# Shaping a minibinder for a Psychrobacter glutaredoxin

A histidine lying between two cysteines marks one end of this site on a glutaredoxin family protein from an unclassified Psychrobacter. Nearby are a short loop and a helical stretch that mixes methionines with acidic residues. The binder is a helical miniprotein of 85 residues.

Target sequence: MSTDTTKPSQDLRNDIYRALAQSVDITNDPTTSTQNNTNSDDNHLHLAAWWLLGTSACHLCEQAQETLRLFCGVYGIHYQVIDIAKFNERLMMQFADKIPVLLTPQQRLDYPFSIADLQQLILNKNQ

Starting binder: NMEEFAERFRREYAELFERNPDAGERLLRLALRVLFYARQIERAERTGGSEKELREWREYYSEAKREFREEAERAGEERLKEIFR

Predicted starting complex, target first:
């Protein structure tokens, strides 16, 4: 059996949600937030959004975000960037060698990914 | 690889975890953060990251090492102070 994640994206997203609710005060208290917080409610996990897992310093994550920004803007899809450096160490270990990682409610897609790969995610969603 | 490090760390320093389990857990957590930042430096070098990106990762890496050394000192663990140069 491969060690690649075969866990459904829904289960991974549930693991992340649970871990953040435990480590954070549940209300996403920003006491550990950096100065770059905007005035939006970015501290909340939006369950319908696509989640781009990455870090602020990672140039591959910047590339992935630019592709995603353009695609999601065209298709009216909401996404949010999630900084894995804020995860507990167990979750960081799961993704450290894989970021950027896209988690939609239905599917996981590891970078590199193309516009065509993102289009496939939409086609699968129509089921 | 990080999972293997954690297992070896617990086994290699089992007497620390027995003697002072809270310090053992804190030191392990800090060690994993040191390795995470080291990994990001290696990835950035391999994937053509900018000098700005490398500088930022190296700063995070240095800070994590300092925090690990300070915790090792506080816990009286002189051997551990030097495992990250």
């Amino acid at each position: 059996m491969s060690t690649d994640t075969t866990k459904p994206s829904q289960d991974l997203r549930n693991d992340i949600y649970r871990a953040l609710a435990q480590s954070v005060d549940i209300t996403n208290d920003p006491t550990t937030s950096t100065q770059n917080n905007t005035n939006s409610d970015d501290n909340h996990l939006h369950l319908a959004a696509w989640w781009l897992l990455g870090t602020s310093a990672c140039h591959l994550c910047e590339q992935a975000q630019e592709t995603l920004r353009l695609f999601c803007g065209v298709y009216g899809i909401h996404y949010q960037v999630i900084d894995i450096a804020k995860f507990n160490e167990r979750l960081m270990m799961q993704f450290a060698d894989k970021i950027p990682v896209l988690l939609t409610p239905q599917q996981r897609l590891d970078y590199p990914f193309s516009i065509a790969d993102l289009q496939q995610l939409i086609l699968n969603k129509n089921q | 690889n990080m999972e293997e490090f954690a297992e070896r760390f617990r086994r290699e320093y089992a007497e620390l975890f027995e003697r002072n389990p809270d310090a053992g857990e804190r030191l392990l957590r800090l060690a994993l953060r040191v390795l995470f930042y080291a990994r990001q430096i290696e990835r950035a070098e391999r994937t053509g990251g900018s000098e700005k990106e490398l500088r930022e990762w190296r700063e995070y890496y240095s800070e994590a090492k300092r925090e690990f050394r300070e915790e090792a000192e506080r816990a009286g663990e002189e051997r551990l102070k030097e495992i990250f140069r």

All structures and effects described here come from computer prediction, and none has been confirmed by experiment. Mutations are always in the binder, and each step is compared with the running best, initially the starting design.

## Step 1: R33Y

Problem: Binder R33, on helix 2, forms a salt bridge with target E89, hydrogen bonds to the backbone of A85 and F87, and lies against M92. Can tyrosine stand in?

Solution: Predicted binding is weaker, and the binder has no reliable placement. Tyrosine probably cannot match arginine's positive charge and multiple hydrogen bond donors.

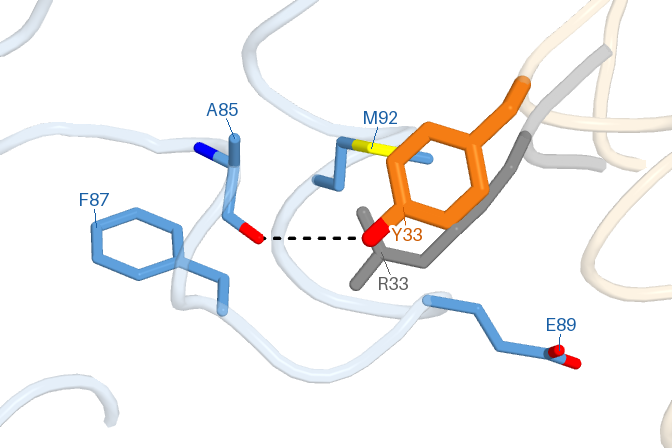
R33Y near target A85, F87, E89 and M92, with the old side chain gray, the new one orange and target residues blue. These views use one predicted model apiece and draw its polar contacts as dashes; a bond that most other predictions lack is treated as absent in the text.

## Step 2: E18R/L28S/W57L

Problem: Binder W57, on helix 3, rests on target T55, A57 and C58, while E18 and L28 make no lasting contact. What does E18R/L28S/W57L do?

Solution: It is expected to help and becomes the running best. L57 touches only target A57, while binder F36 gains contact with target M93, and binder R43 with target D97. The smaller residue may let helix 2 settle closer, though no mutation is tested alone.

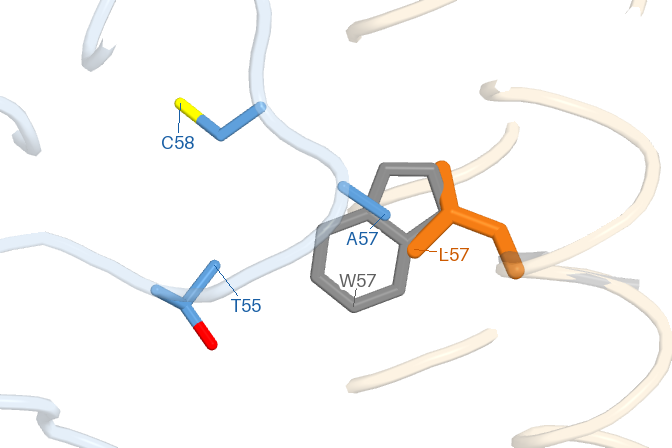
W57L beside target T55, A57 and C58.

## Step 3: Q40E/T47M/E53W

Problem: Binder Q40 hydrogen bonds to the backbone of target A96. Binder T47 and E53 both hydrogen bond to target H59, with T47 also touching L60 and E53 touching A57 and C58. How does Q40E/T47M/E53W fare?

Solution: Predicted binding is far weaker, with no dependable pose. Glutamate lacks glutamine's donor group, and bulky side chains replace the histidine's polar partners. Any of these could be responsible.

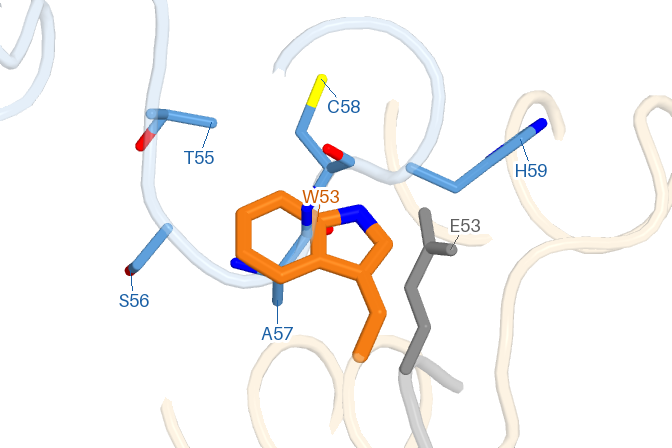
E53W laid onto the earlier pose, with target T55, S56, A57, C58 and H59.

## Step 4: F36L/R39S

Problem: Binder F36 nestles among target I84, M92, M93 and A96, and binder R39 pairs with target D97. Will the smaller residues of F36L/R39S serve?

Solution: They are expected to hurt badly, and the complex becomes uncertain. Leucine probably fills the hydrophobic patch less fully, while serine cannot form the salt bridge.

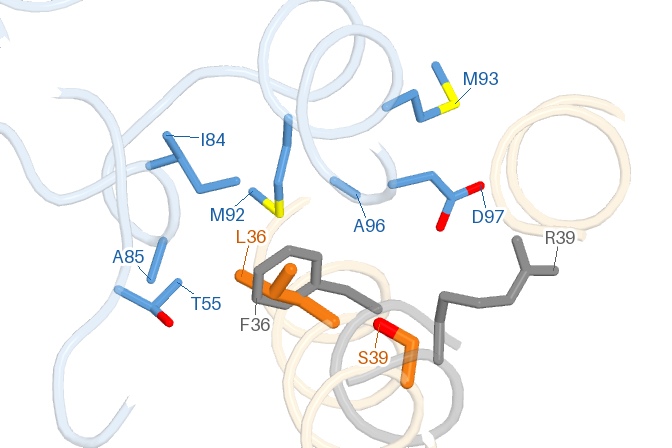
F36L/R39S with target I84, M92, M93, A96 and D97.

## Step 5: R33I/E56L/L57I

Problem: Binder R33 holds target E89 and the nearby backbone. Binder E56 grazes target A57, and binder L57 rests on it. What follows from R33I/E56L/L57I?

Solution: Predicted binding drops sharply, and no trustworthy pose emerges. Isoleucine offers none of R33's polar bonds, a likely cause given step 1, although the helix 3 mutations may contribute.

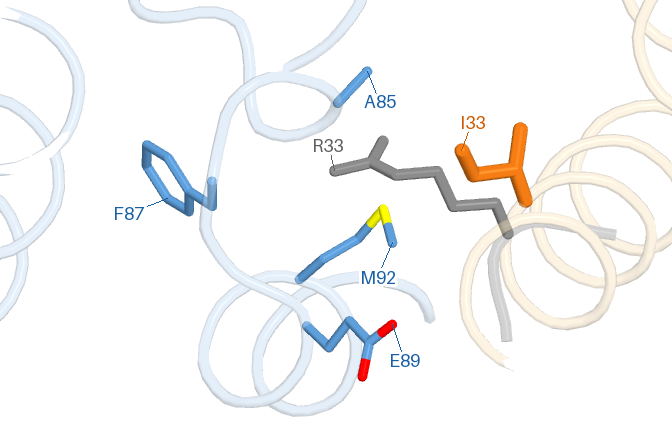
R33I facing target A85, F87, E89 and M92.

## Step 6: L32Y/Y37R/R43Y

Problem: Binder L32 leans on target E89, and binder Y37 brushes target A85. Binder R43 hydrogen bonds to the backbone of target A96 and I99 and lies along D97. Does L32Y/Y37R/R43Y suit this surface?

Solution: The set is expected to hurt greatly, leaving the binder's position unresolved. Losing R43's backbone bonds is one plausible reason, but the three effects cannot be separated.

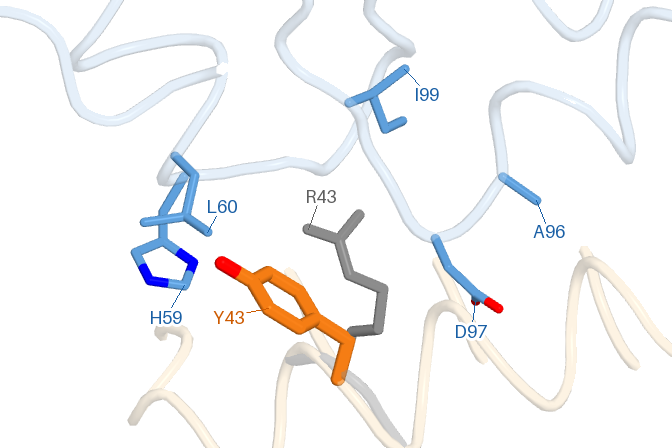
R43Y laid onto the earlier pose, near target H59, L60, A96, D97 and I99.

## Step 7: M2R/R33W/Y37R

Problem: Binder M2 touches target M93, binder R33 bridges to target E89, and binder Y37 skims target A85. What happens with M2R/R33W/Y37R?

Solution: Predicted binding is much weaker, without a credible pose. Like tyrosine and isoleucine, tryptophan at position 33 lacks a charge to pair with E89. The new arginines evidently do not compensate.

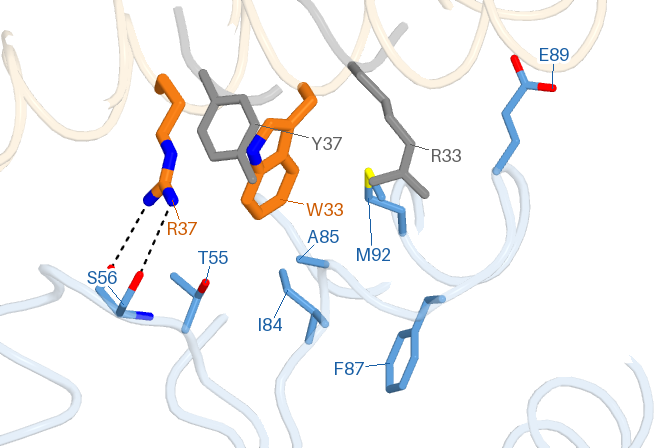
R33W/Y37R with target A85, F87, E89 and M92 among the surrounding residues.

## Step 8: N1Q

Problem: Binder N1, at the tip of the chain, has no persistent contact with the target. Does N1Q matter?

Solution: Predicted binding is stronger, so N1Q joins the running best. Q1 also stays clear of the target, and the contacts do not explain the gain.

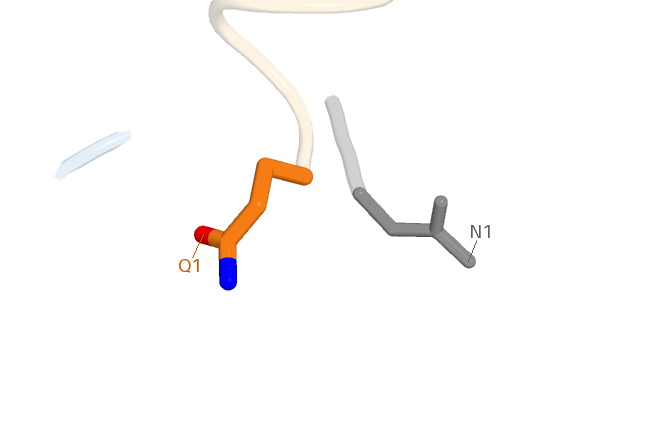
N1Q, with no target residue close enough to draw.

## Step 9: A38R/E45K

Problem: Binder A38 and E45 sit on helix 2 without regularly touching the target. What does the added positive charge of A38R/E45K bring?

Solution: It is expected to hurt. Neither new residue engages the target. Binder E3 picks up target M93, but binder R33 loses its hold on target E89 and its bond to the F87 backbone. The mutations may disturb that arginine indirectly.

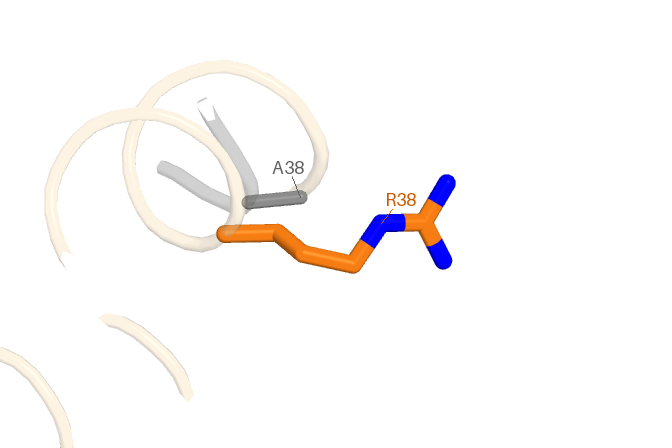
A38R, with no target residue within drawing range.

## Step 10: F5L/E56K/Y61F

Problem: Binder E56 only just reaches target A57, and binder F5 and Y61 have no stable target contact. How does F5L/E56K/Y61F compare?

Solution: Predicted binding is weaker. K56 settles against target A57, and binder Y60 trades packing on target S56 for a hydrogen bond to it. These shifts give no clear reason for the loss.

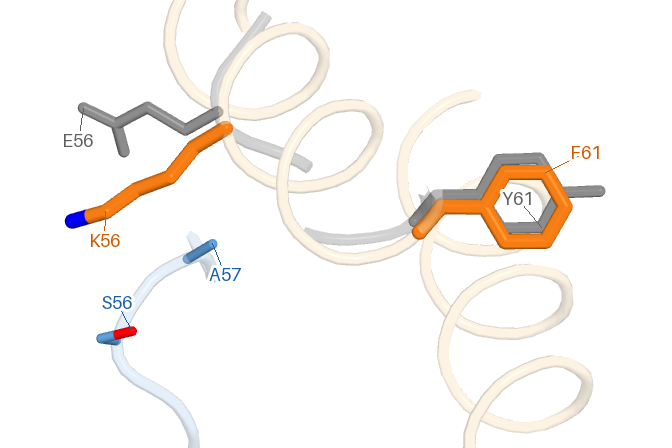
E56K/Y61F near target S56 and A57.

## Step 11: R10A/E56K/R85Q

Problem: Binder E56 again starts in faint contact with target A57, while R10 and R85 lie off the interface. What about R10A/E56K/R85Q?

Solution: This combination is expected to help, and all three mutations carry forward. K56 packs against target A57, binder Y60 hydrogen bonds to target S56, and binder L32 gains target M93. The first two changes also appear in step 10, so the accompanying mutations seem to decide the outcome.

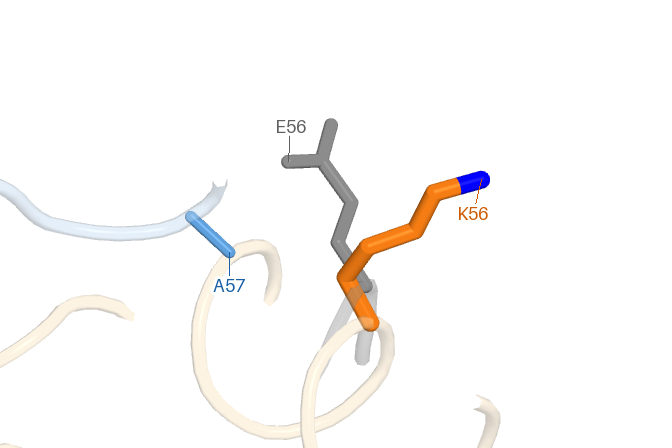
E56K next to target A57.

## Step 12: Y60K

Problem: Binder Y60, on helix 3, now hydrogen bonds to target S56. Can lysine take its place?

Solution: Predicted binding is far weaker, and the docking is no longer well defined. Lysine can donate hydrogen bonds too, so tyrosine's rigid ring and the placement of its hydroxyl probably matter.

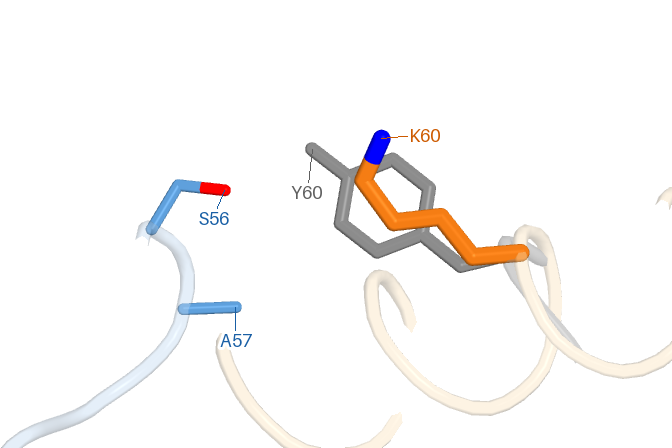
Y60K laid onto the earlier pose, beside target S56 and A57.

## Step 13: R29Y/R43M/Y60N

Problem: Binder R29 lies against target E89, binder R43 contacts target D97 and the I99 backbone, and binder Y60 bonds to target S56. Where does R29Y/R43M/Y60N lead?

Solution: It is expected to hurt severely. The binder adopts a different pose, with Y29 on target L70 and neither M43 nor N60 holding a contact. Removing anchors on both helices probably undoes the original fit.

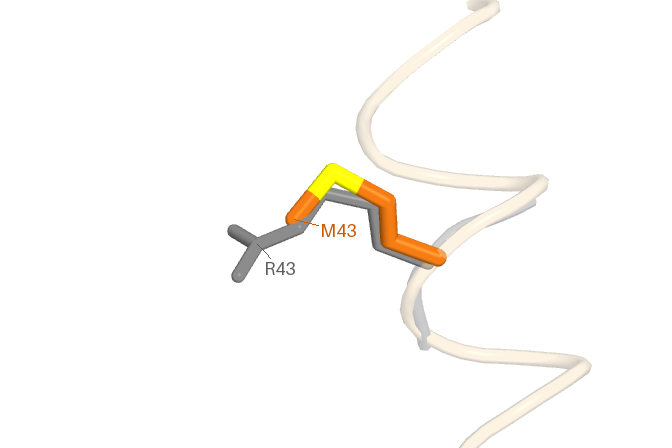
R43M with the old binder laid onto the new pose, and no target residue near enough to draw.

## Step 14: T47Q

Problem: Binder T47 hydrogen bonds to target H59 through both backbone and side chain, and touches L60. Is the longer polar residue of T47Q a substitute?

Solution: Predicted binding falls steeply, with no convincing pose. Polarity alone appears insufficient: the close approach to H59 probably calls for a short side chain, which would also fit T47M in step 3.

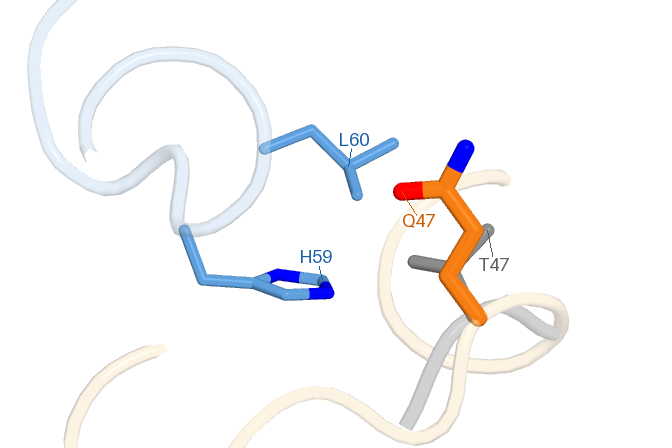
T47Q laid onto the earlier pose, against target H59 and L60.

## Step 15: R39F/L57I

Problem: Binder R39 touches target M93 and forms a salt bridge with D97, while binder L57 sits on target A57. What is the effect of R39F/L57I?

Solution: The pair is expected to hurt. F39 packs against target A96 and D97, I57 hardly reaches target A57, and binder L32 loses target M93. The ring's packing apparently cannot offset the lost charge pair and looser contacts.

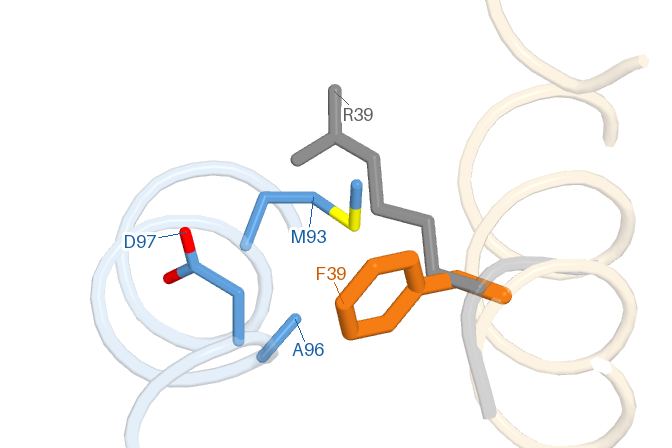
R39F with target M93, A96 and D97.

## Step 16: R43Q

Problem: Binder R43 stretches along target D97 and I99 and hydrogen bonds to the I99 backbone. Can glutamine do that job?

Solution: Predicted binding is much weaker, and the binder cannot be placed reliably. Glutamine keeps a donor group but is shorter and neutral, suggesting that reach, charge or both are needed.

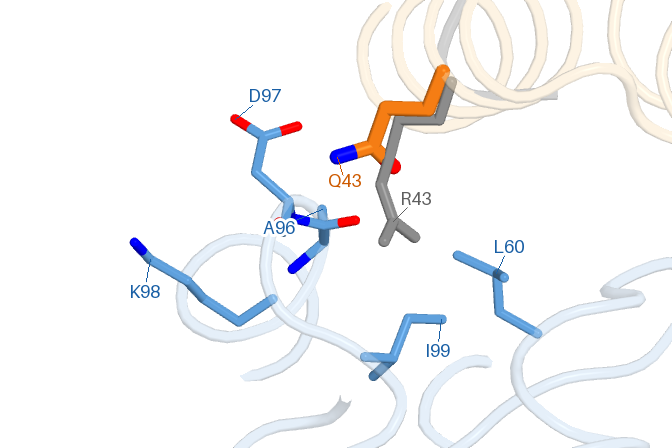
R43Q laid onto the earlier pose, near target L60, A96, D97, K98 and I99.

## Step 17: G24A/V34I/L57W

Problem: Binder L57 touches target A57, whereas G24 and V34, on helix 2, have no sustained target contact. How does G24A/V34I/L57W, which restores the original tryptophan, perform?

Solution: It is expected to hurt heavily and yields no secure pose. The starting design accommodates W57, so its size alone is an unlikely explanation. The larger residues at 24 and 34 might strain the binder's own packing.

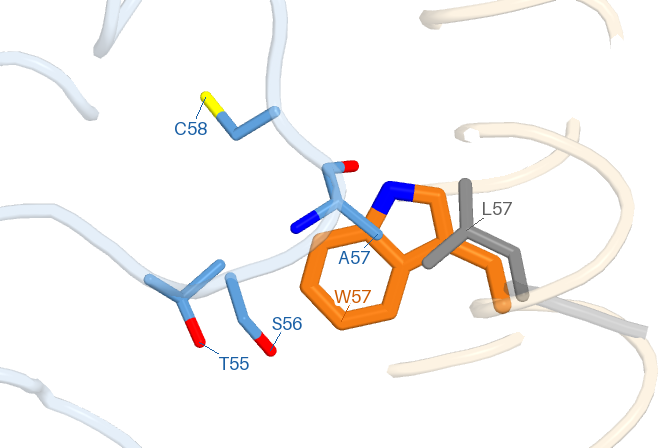
L57W laid onto the earlier pose, by target T55, S56, A57 and C58.

## Step 18: R43A

Problem: Binder R43 still spans target D97 and I99. What if R43A trims it to a methyl group?

Solution: Predicted binding is far weaker, and the pose is in doubt. Alanine is unlikely to clash, so the failure points to the loss of arginine's own interactions, consistent with the tyrosine, methionine and glutamine variants.

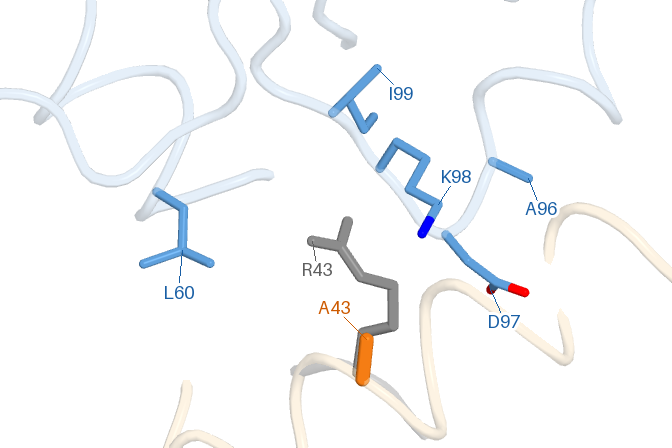
R43A laid onto the earlier pose, with target L60, A96, D97, K98 and I99.

## Step 19: F5L/L35E

Problem: Binder L35, on helix 2, lightly brushes target M93, and binder F5 stays away from the interface. What comes of F5L/L35E?

Solution: Predicted binding is stronger, making this the running best. E35 lies against target M93, perhaps using its methylene groups while its charge stays exposed. L5 makes no contact and also appears in the unfavorable step 10, but neither mutation is isolated.

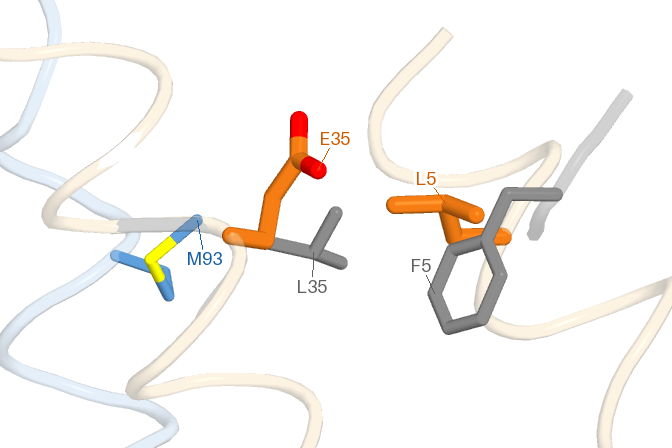
L35E/F5L with target M93.

## The final design

The design from step 19 is the best overall and carries N1Q/F5L/R10A/E18R/L28S/L35E/E56K/W57L/R85Q. Its predicted binding is far stronger than that of the start, and its interface is modelled with confidence.

Final binder: QMEELAERFAREYAELFRRNPDAGERLSRLALRVEFYARQIERAERTGGSEKELRKLREYYSEAKREFREEAERAGEERLKEIFQ

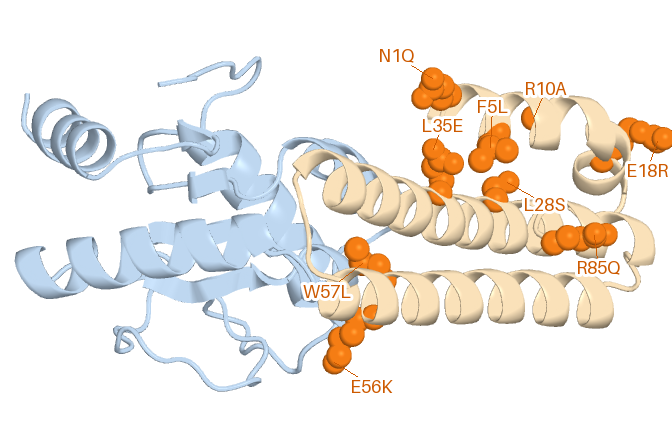
The final complex, with the target pale blue, the binder pale orange and side chains that differ from the start as orange spheres.

## What this target wants

The predictions favor a helix 2 that presents arginines to the target's acidic residues and exposed backbone: R33 for target E89, A85 and F87, R39 for target D97, and R43 for target D97 and I99. Among them, binder F36 covers the hydrophobic patch of target I84, M92, M93 and A96, with binder L32 and E35 flanking M93 and binder Q40 bonding to the A96 backbone.

At target H59, they favor a short hydroxyl side chain at binder position 47, accompanied by E53. Along the neighboring loop, binder Y60 reaches target S56, while binder K56 and L57 rest on target A57.

Single mutations give the clearest support for keeping R33, R43, T47 and Y60; the evidence for F36, R39, Q40 and E53 comes only from combinations. The predictions argue against neutralizing the interface arginines, lengthening residue 47 or removing the ring at 60. All the predicted gains leave these anchors intact and come from changes at the rim or away from the interface, though such changes can also hurt.